Designing a nanobody against a Brevundimonas DUF2158 protein

An arginine projects from a strand of the target, a DUF2158 domain-containing protein from Brevundimonas, into a cluster of polar and acidic side chains on the starting nanobody. All structures and effects on binding here are computed predictions rather than measurements.

Target sequence: MTEAQRAASKRATERARAALKPGDKIRVTGCGGTVATCRFVGFDTKSDGSPSDWICSRTRDDIHASHIFRVNGVPTSFRDDPAAHLADIFNSDAGRNL

Starting nanobody: QVQLQESGGGLVQPGGSLRLSCSASGSSISFESMGWYRQALGKQRELVANITSGGTTHYIDSVKGRFTISRDNAKNMVYLQMNSLKPEDTAVYFCNADPDYDDGWVPLLEYWGQGTQVTVSS

This is the structural model for those sequences.
């Protein structure tokens, strides 16, 4: 992962940290065009007690803020260009499944 | 199988109004949210408005104060009241419905209508 990618990933995490509350319903993209709906619990903690950039949910703990595309049913992106991110999800052939 | 059907599009002069409707039929699926998206010629589809089952609304900045989304959960209907229409609102408008997913990894499944044309021209 490049330095620019790490910086963008960190900014998405910071936006999510400011906006998400425990119990929020988040929808996230995964591998191979899959999605999941999870309840946000908080951000994970590293073994030394410092904050992790990874999100904990009731069922998953390998979620990153840059993969969120809905919060409580509302299309929401924490990436630098939210409109571009959401357009990519909802305009792609994979995003228009029947 | 769920089917979404839009209606209410048409040709209108700048400053005019239209009311779009979308009905969902085919099964008793509950939807977490319903919304309206639009796609102008040569552009990507963009969100216009979204409404949750609890009644929370969200609008893009360019339509705030002019468009109102509403929902009738008992009838599985969503509406978009469009006032003070501008030429830049010209697009095909699509209804979207987002079902409740299980708490697992599944293929992305959201429902889309065929679209209804809105043209704002003098």
């Amino acid at each position: 992962m490049t330095e620019a990618q790490r910086a963008a990933s960190k900014r998405a995490t910071e936006r999510a940290r400011a906006a998400l509350k425990p119990g929020d319903k988040i929808r996230v993209t995964g591998c191979g065009g899959t999605v999941a709906t999870c309840r946000f619990v908080g951000f994970d903690t590293k073994s030394d007690g410092s904050p992790s950039d990874w999100i904990c949910s009731r069922t998953r703990d390998d979620i990153h803020a840059s993969h969120i595309f809905r919060v409580n049913g509302v299309p929401t992106s924490f990436r630098d260009d939210p409109a571009a991110h959401l357009a990519d999800i909802f305009n792609s052939d994979a995003g228009r499944n029947l | 199988q769920v089917q979404l059907q839009e209606s209410g599009g048409g040709l209108v002069q700048p400053g005019g109004s239209l009311r779009l409707s979308c009905s969902a039929s085919g099964s008793s699926i509950s939807f977490e949210s319903m919304g309206w998206y639009r796609q102008a010629l040569g552009k990507q589809r963009e969100l216009v408005a979204n409404i949750t089952s609890g009644g929370t609304t969200h609008y893009i900045d360019s339509v705030k104060g002019r468009f109102t989304i509403s929902r009738d959960n008992a009838k599985n209907m969503v509406y978009l009241q469009m006032n003070s229409l501008k030429p830049e609102d010209t697009a095909v408008y699509f209804c979207n419905a987002d079902p409740d997913y299980d708490d697992g990894w599944v293929p992305l499944l959201e429902y889309w209508g065929q679209g209804t044309q809105v043209t704002v021209s003098s």

Numbering runs sequentially along each chain, without an antibody scheme. The arginine is target Arg70, met by binder Ser33, Asn96, Asp98 and Glu110. Each variant is built on the parent, the best design so far. Substitutions are always in the binder, whose binding loops are CDR1, CDR2 and CDR3.

Problem: Gly104 in CDR3 only grazes target Val35, Ala36, Thr37 and Arg60. Would Gly104 to Asp tighten or loosen the grip?

Solution: It is predicted to tighten it, and Asp104 is kept. The aspartate merely brushes target Val35 and Ala36, so its contacts do not explain the gain.

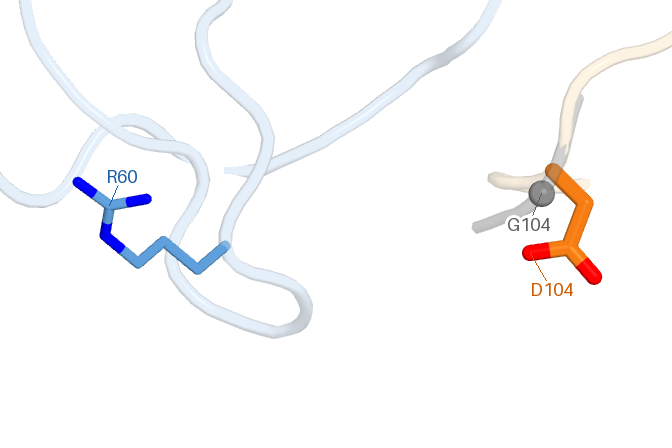
Gly104 to Asp near target Arg60, with the old residue gray, the new one orange and the target's residues blue. These views use one predicted model apiece and draw its polar contacts as dashes; the description keeps to bonds found in a majority of the models.

Problem: Leu109 in CDR3 has no lasting contact in this parent. Does Leu109 to Pro improve recognition of the target?

Solution: Yes, predicted recognition improves, and Pro109 stays. It lightly touches target Arg27 and Gly95, and the pose shifts, with binder Tyr37 gaining a hydrogen bond to target Arg70. Proline's ring may stiffen the loop in a useful shape.

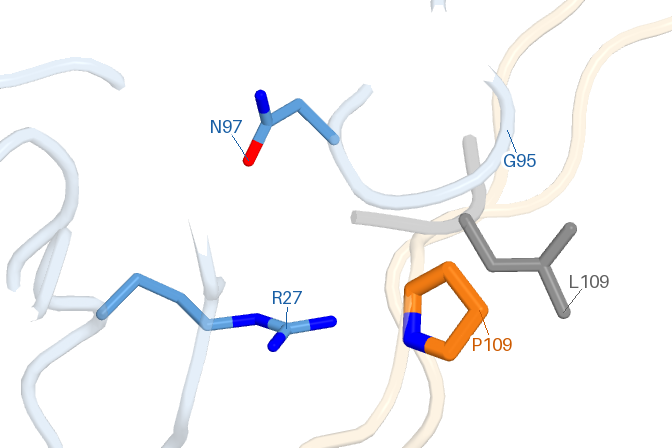
Leu109 to Pro, with target Arg27, Gly95 and Asn97.

Problem: Pro107 in CDR3 brushes target Val35 and Ala36. Where does the Pro107 to Asn variant land relative to the parent?

Solution: On par in the prediction, so the parent stands. Asparagine makes similarly faint contacts, suggesting that the proline ring matters little here.

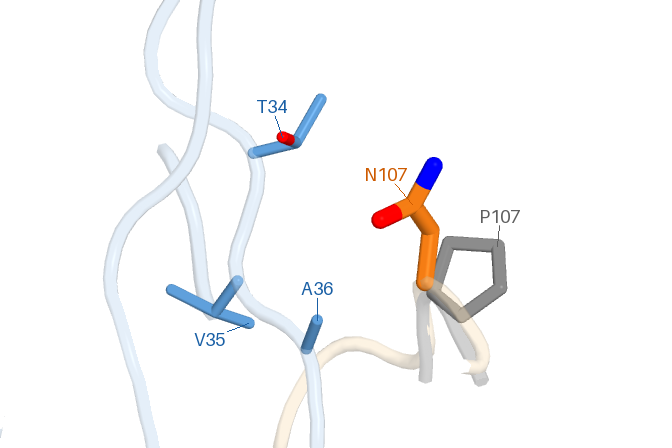
Pro107 to Asn, with target Thr34, Val35 and Ala36.

Problem: Ser33 in CDR1 hydrogen-bonds to target Arg70 and the backbone of target Gly73. Is the Ser33 to Gly variant a stronger binder?

Solution: No, it is predicted to be far weaker and is dropped. Glycine loses both bonds, and binder Asn50 also lets go of target Arg70. The serine hydroxyl probably supports a wider polar network.

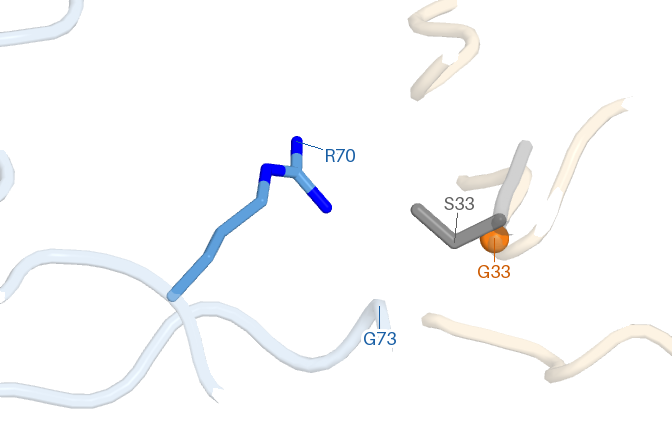
Ser33 to Gly, with target Arg70 and Gly73.

Problem: Asp103 in CDR3 forms a salt bridge with target Arg58. Can the Asp103 to Leu variant out-bind the parent?

Solution: No, the prediction is a tie, and Asp103 remains. Leucine gives up the bridge and just reaches target Thr37. The charge pair may be worth little more than its partners' interactions with water.

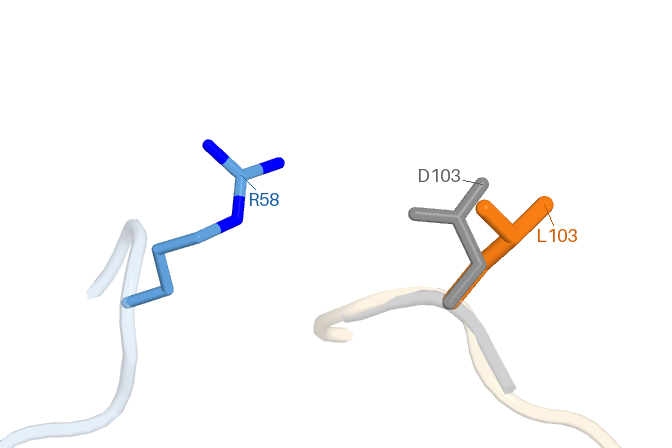
Asp103 to Leu, with target Arg58.

Problem: Asn50 in CDR2 hydrogen-bonds to the target's Arg70 and Gly73 backbone and rests against its Pro75. Would Asn50 to Trp tighten or loosen the grip?

Solution: It loosens the modelled grip greatly, so Asn50 stays. Tryptophan lies against target Arg70 without hydrogen-bonding to it, and binder Tyr37 loses its own bond to that arginine. The large ring likely crowds the polar cluster.

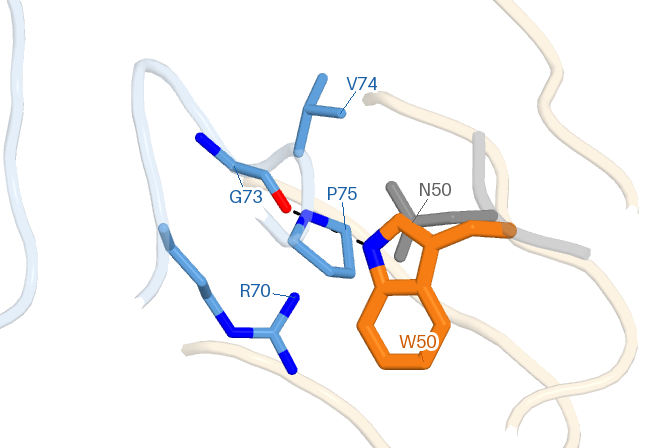
Asn50 to Trp, with target Arg70, Gly73, Val74 and Pro75.

Problem: Glu32 in CDR1 forms a salt bridge with target Lys25, while Asn96 in CDR3 hydrogen-bonds to target Arg70. Do Glu32 to Leu and Asn96 to Glu together improve recognition?

Solution: No, predicted recognition worsens sharply, and neither is kept. The variant has no reliable placement on the target, so new contacts cannot be read, and either substitution could be responsible.

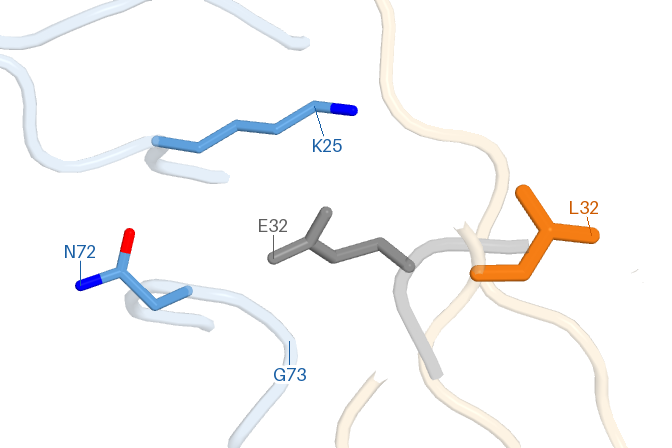
Glu32 to Leu, laid onto the parent's pose, with target Lys25, Asn72 and Gly73.

Problem: Leu108 in CDR3 uses its backbone to hydrogen-bond with target Arg27 and Val35. Where does Leu108 to Pro land relative to the parent?

Solution: Far below it in predicted binding, so Leu108 stays. Both bonds vanish, and binder Asp104 loses contacts it has by now made with target Ser57, Arg58 and Thr59. Proline lacks an amide hydrogen, which probably breaks the backbone pairing and displaces the loop.

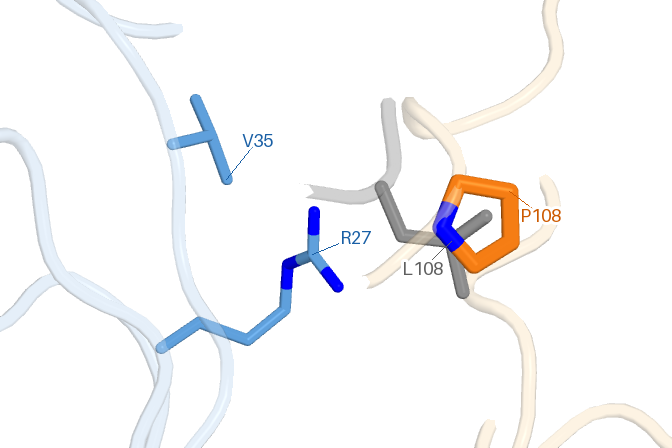
Leu108 to Pro, with target Arg27 and Val35.

Problem: In CDR3, Tyr101 grazes target Lys25 and Thr37, and Pro107 grazes target Val35 and Ala36. Is the variant with Tyr101 to Ile and Pro107 to Glu a stronger binder?

Solution: Yes, it is computed to be stronger, and both are carried forward. The Ile101 backbone hydrogen-bonds to target Lys25, while Glu107 makes only light contact. The new bond or the added negative charge near a basic surface could help, but their effects are not separated.

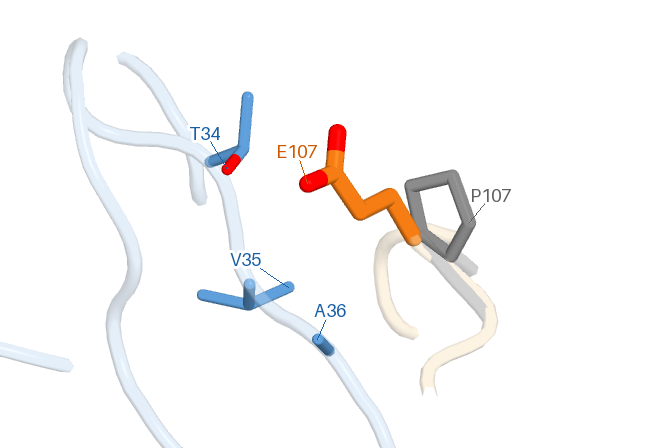
Pro107 to Glu, with target Thr34, Val35 and Ala36.

Problem: Tyr111 in CDR3 makes no consistent contact. Can the Tyr111 to Arg variant out-bind the parent?

Solution: No, it is predicted to fall far short and is discarded. Arginine settles against target Asn97, but binder Ser33 loses its bonds to target Arg70 and Gly73. The harm appears to be indirect.

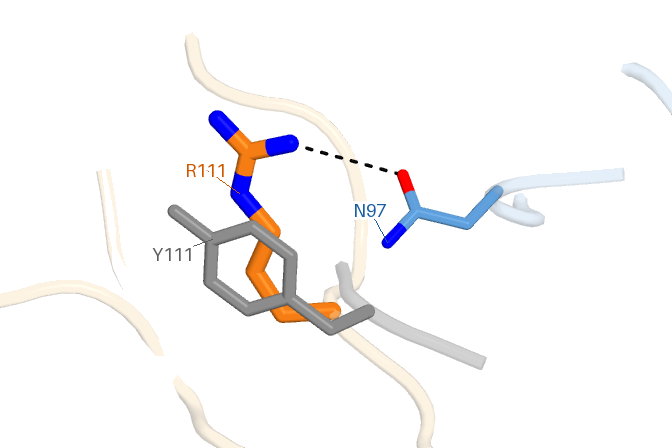
Tyr111 to Arg, with target Asn97.

Problem: Thr56 in CDR2 has no regular partner on the target. Would Thr56 to Glu tighten or loosen the grip?

Solution: Likely neither, by the prediction, and the parent is unchanged. Glutamate only skims target Val74, presumably too peripheral to matter.

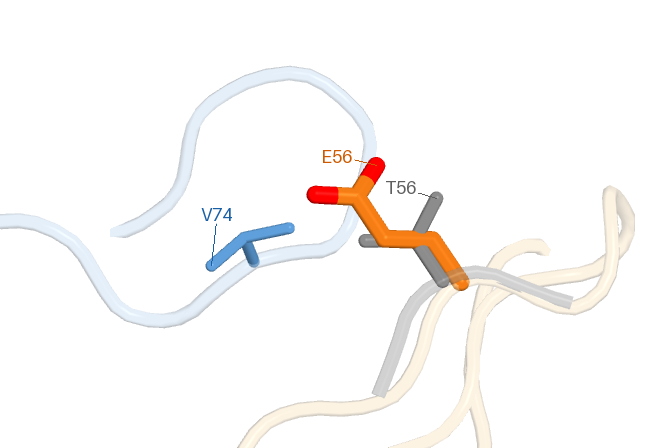
Thr56 to Glu, with target Val74.

Problem: Asp104 in CDR3 now hydrogen-bonds to the target loop of Ser57, Arg58 and Thr59. Does Asp104 to Leu improve recognition?

Solution: No, modelled recognition worsens, and Asp104 remains. Leucine only brushes target Thr37, Cys38 and Thr59, and binder Trp105 loses its backbone bond to target Thr37. Aspartate may outdo both glycine and leucine because its side chain can accept hydrogen bonds.

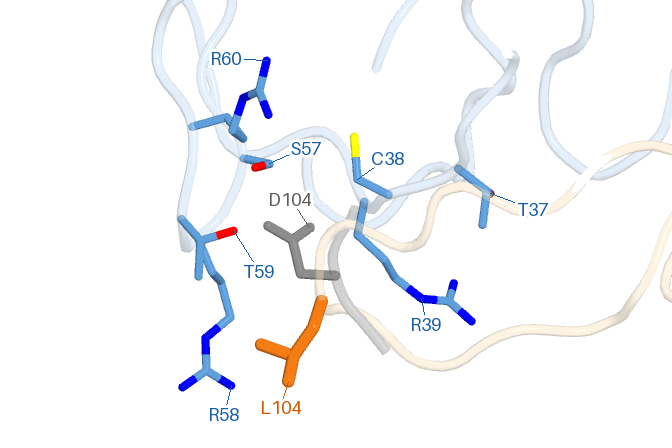
Asp104 to Leu, with target Thr37 through Arg39 and Ser57 through Arg60.

Problem: His58 in CDR2 has no stable contact, while Asp98 in CDR3 forms salt bridges with target Arg27 and Arg70. Where does the variant with His58 to Asn and Asp98 to Ser land?

Solution: Above the parent in predicted binding, and both are adopted. Asn58 rests on target Val74, and Ser98 hydrogen-bonds to both arginines. A neutral hydroxyl seems sufficient there, though neither substitution can be credited alone.

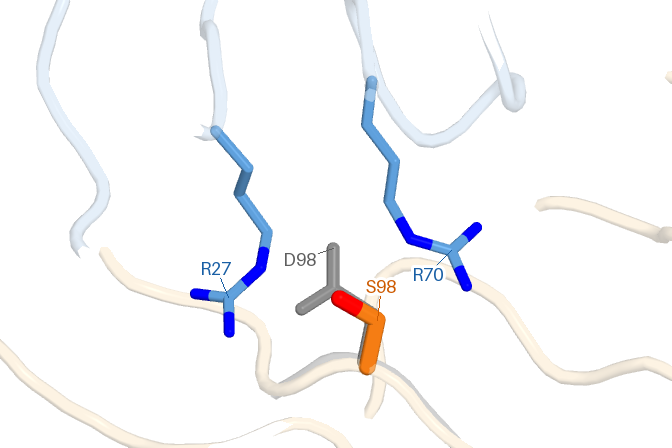
Asp98 to Ser, with target Arg27 and Arg70.

Problem: In CDR3, Ile101 lies against target Thr37 and bonds through its backbone to target Lys25, while Tyr111 skims target Asn97. Do Ile101 to Tyr and Tyr111 to Ser make a stronger binder?

Solution: No, it is expected to be weaker, and both are dropped. Tyr101 keeps the backbone bond but loses the packing, Ser111 finds no steady partner, and binder Glu32 loses its bridge to target Lys25. Either substitution may underlie the decline.

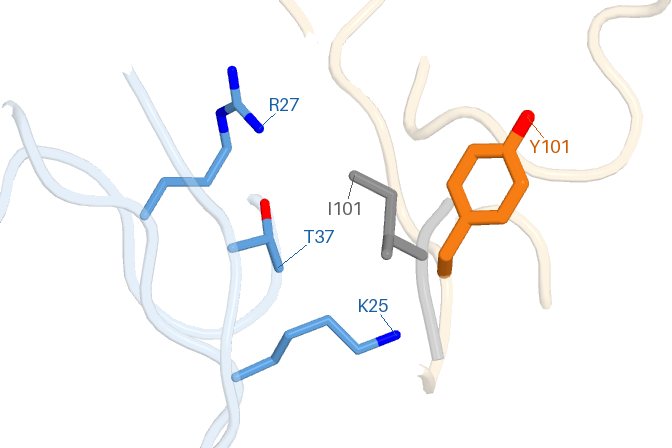
Ile101 to Tyr, with target Lys25, Arg27 and Thr37.

Problem: Asn58 in CDR2 rests on target Val74. Can the Asn58 to Met variant out-bind the parent?

Solution: No, they tie in the calculation, so Asn58 stays. Methionine leans on target Pro75 instead, apparently an even trade.

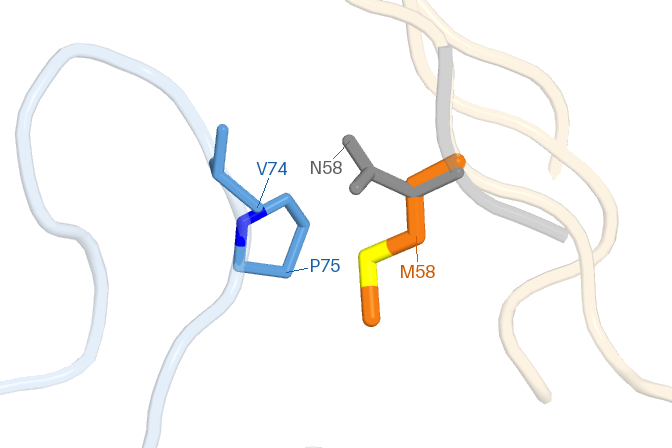
Asn58 to Met, with target Val74 and Pro75.

Problem: Glu32 in CDR1 pairs with the target's Lys25, lies against its Asn72 and hydrogen-bonds to its Gly73 backbone. Would Glu32 to Gln tighten or loosen the grip?

Solution: It loosens the predicted grip severely, and Glu32 is retained. Glutamine holds no lasting contact, and binder Ser33 and Asn50 lose their bonds to target Arg70. Since glutamine is nearly the same shape, charge probably matters, which also fits the earlier variant carrying Leu32.

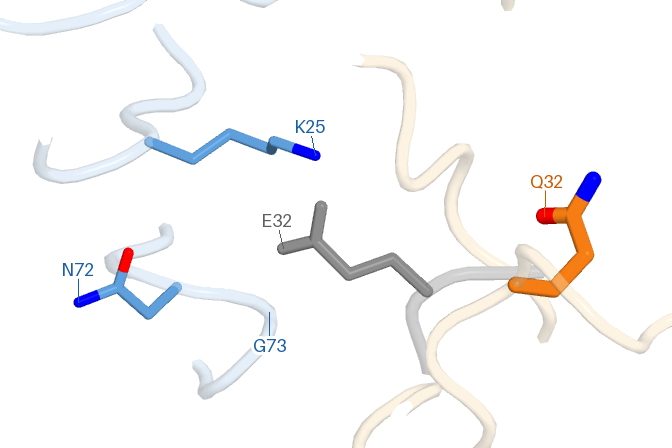
Glu32 to Gln, with target Lys25, Asn72 and Gly73.

Problem: Asp102 in CDR3 forms a salt bridge with target Arg39. Does Asp102 to Gln improve recognition?

Solution: No, predicted recognition is about the same, and the parent stands. Glutamine only grazes target Lys25 and Arg39, so this bridge seems dispensable.

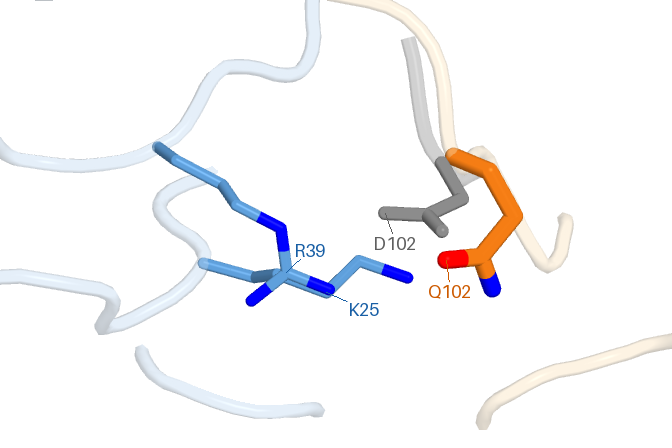
Asp102 to Gln, with target Lys25 and Arg39.

The best design carries His58 to Asn, Asp98 to Ser, Tyr101 to Ile, Gly104 to Asp, Pro107 to Glu and Leu109 to Pro. It is predicted to bind far better than the starting nanobody, with a confidently modelled interface.

Final sequence: QVQLQESGGGLVQPGGSLRLSCSASGSSISFESMGWYRQALGKQRELVANITSGGTTNYIDSVKGRFTISRDNAKNMVYLQMNSLKPEDTAVYFCNASPDIDDDWVELPEYWGQGTQVTVSS

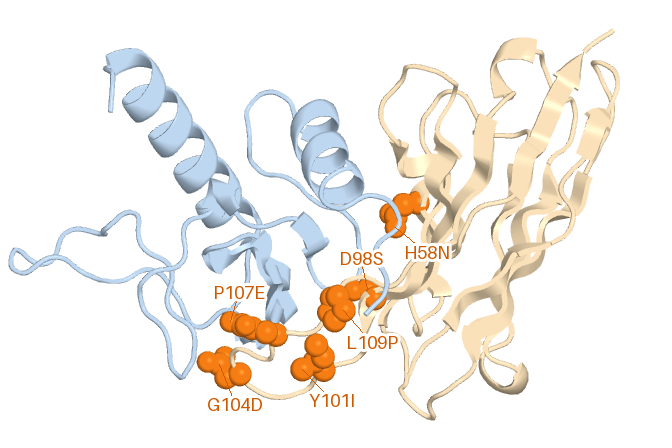
The final complex, with the target pale blue, the binder pale orange and the side chains that differ from the start as orange spheres.

The predictions favor a binder that surrounds target Arg70 with compact polar side chains at positions 33, 50, 96 and 98, supported by Tyr37 and Glu110. They also favor glutamate at binder position 32, facing target Lys25, and aspartate at 104, facing the target loop from Ser57 to Thr59.

In CDR3, they favor proline at 109 and a backbone free to hydrogen-bond with target Arg27 and Thr37. Binder Trp105 lies against target Val28 and Ile63, and binder Trp112 against target Phe90, though neither tryptophan is tested by substitution. Binder positions 56, 58, 102, 103 and 107 appear tolerant. The changes to avoid, on these predictions, are removing the charge at 32 or the hydroxyl at 33, and introducing a bulky ring at 50, leucine at 104, proline at 108 or arginine at 111.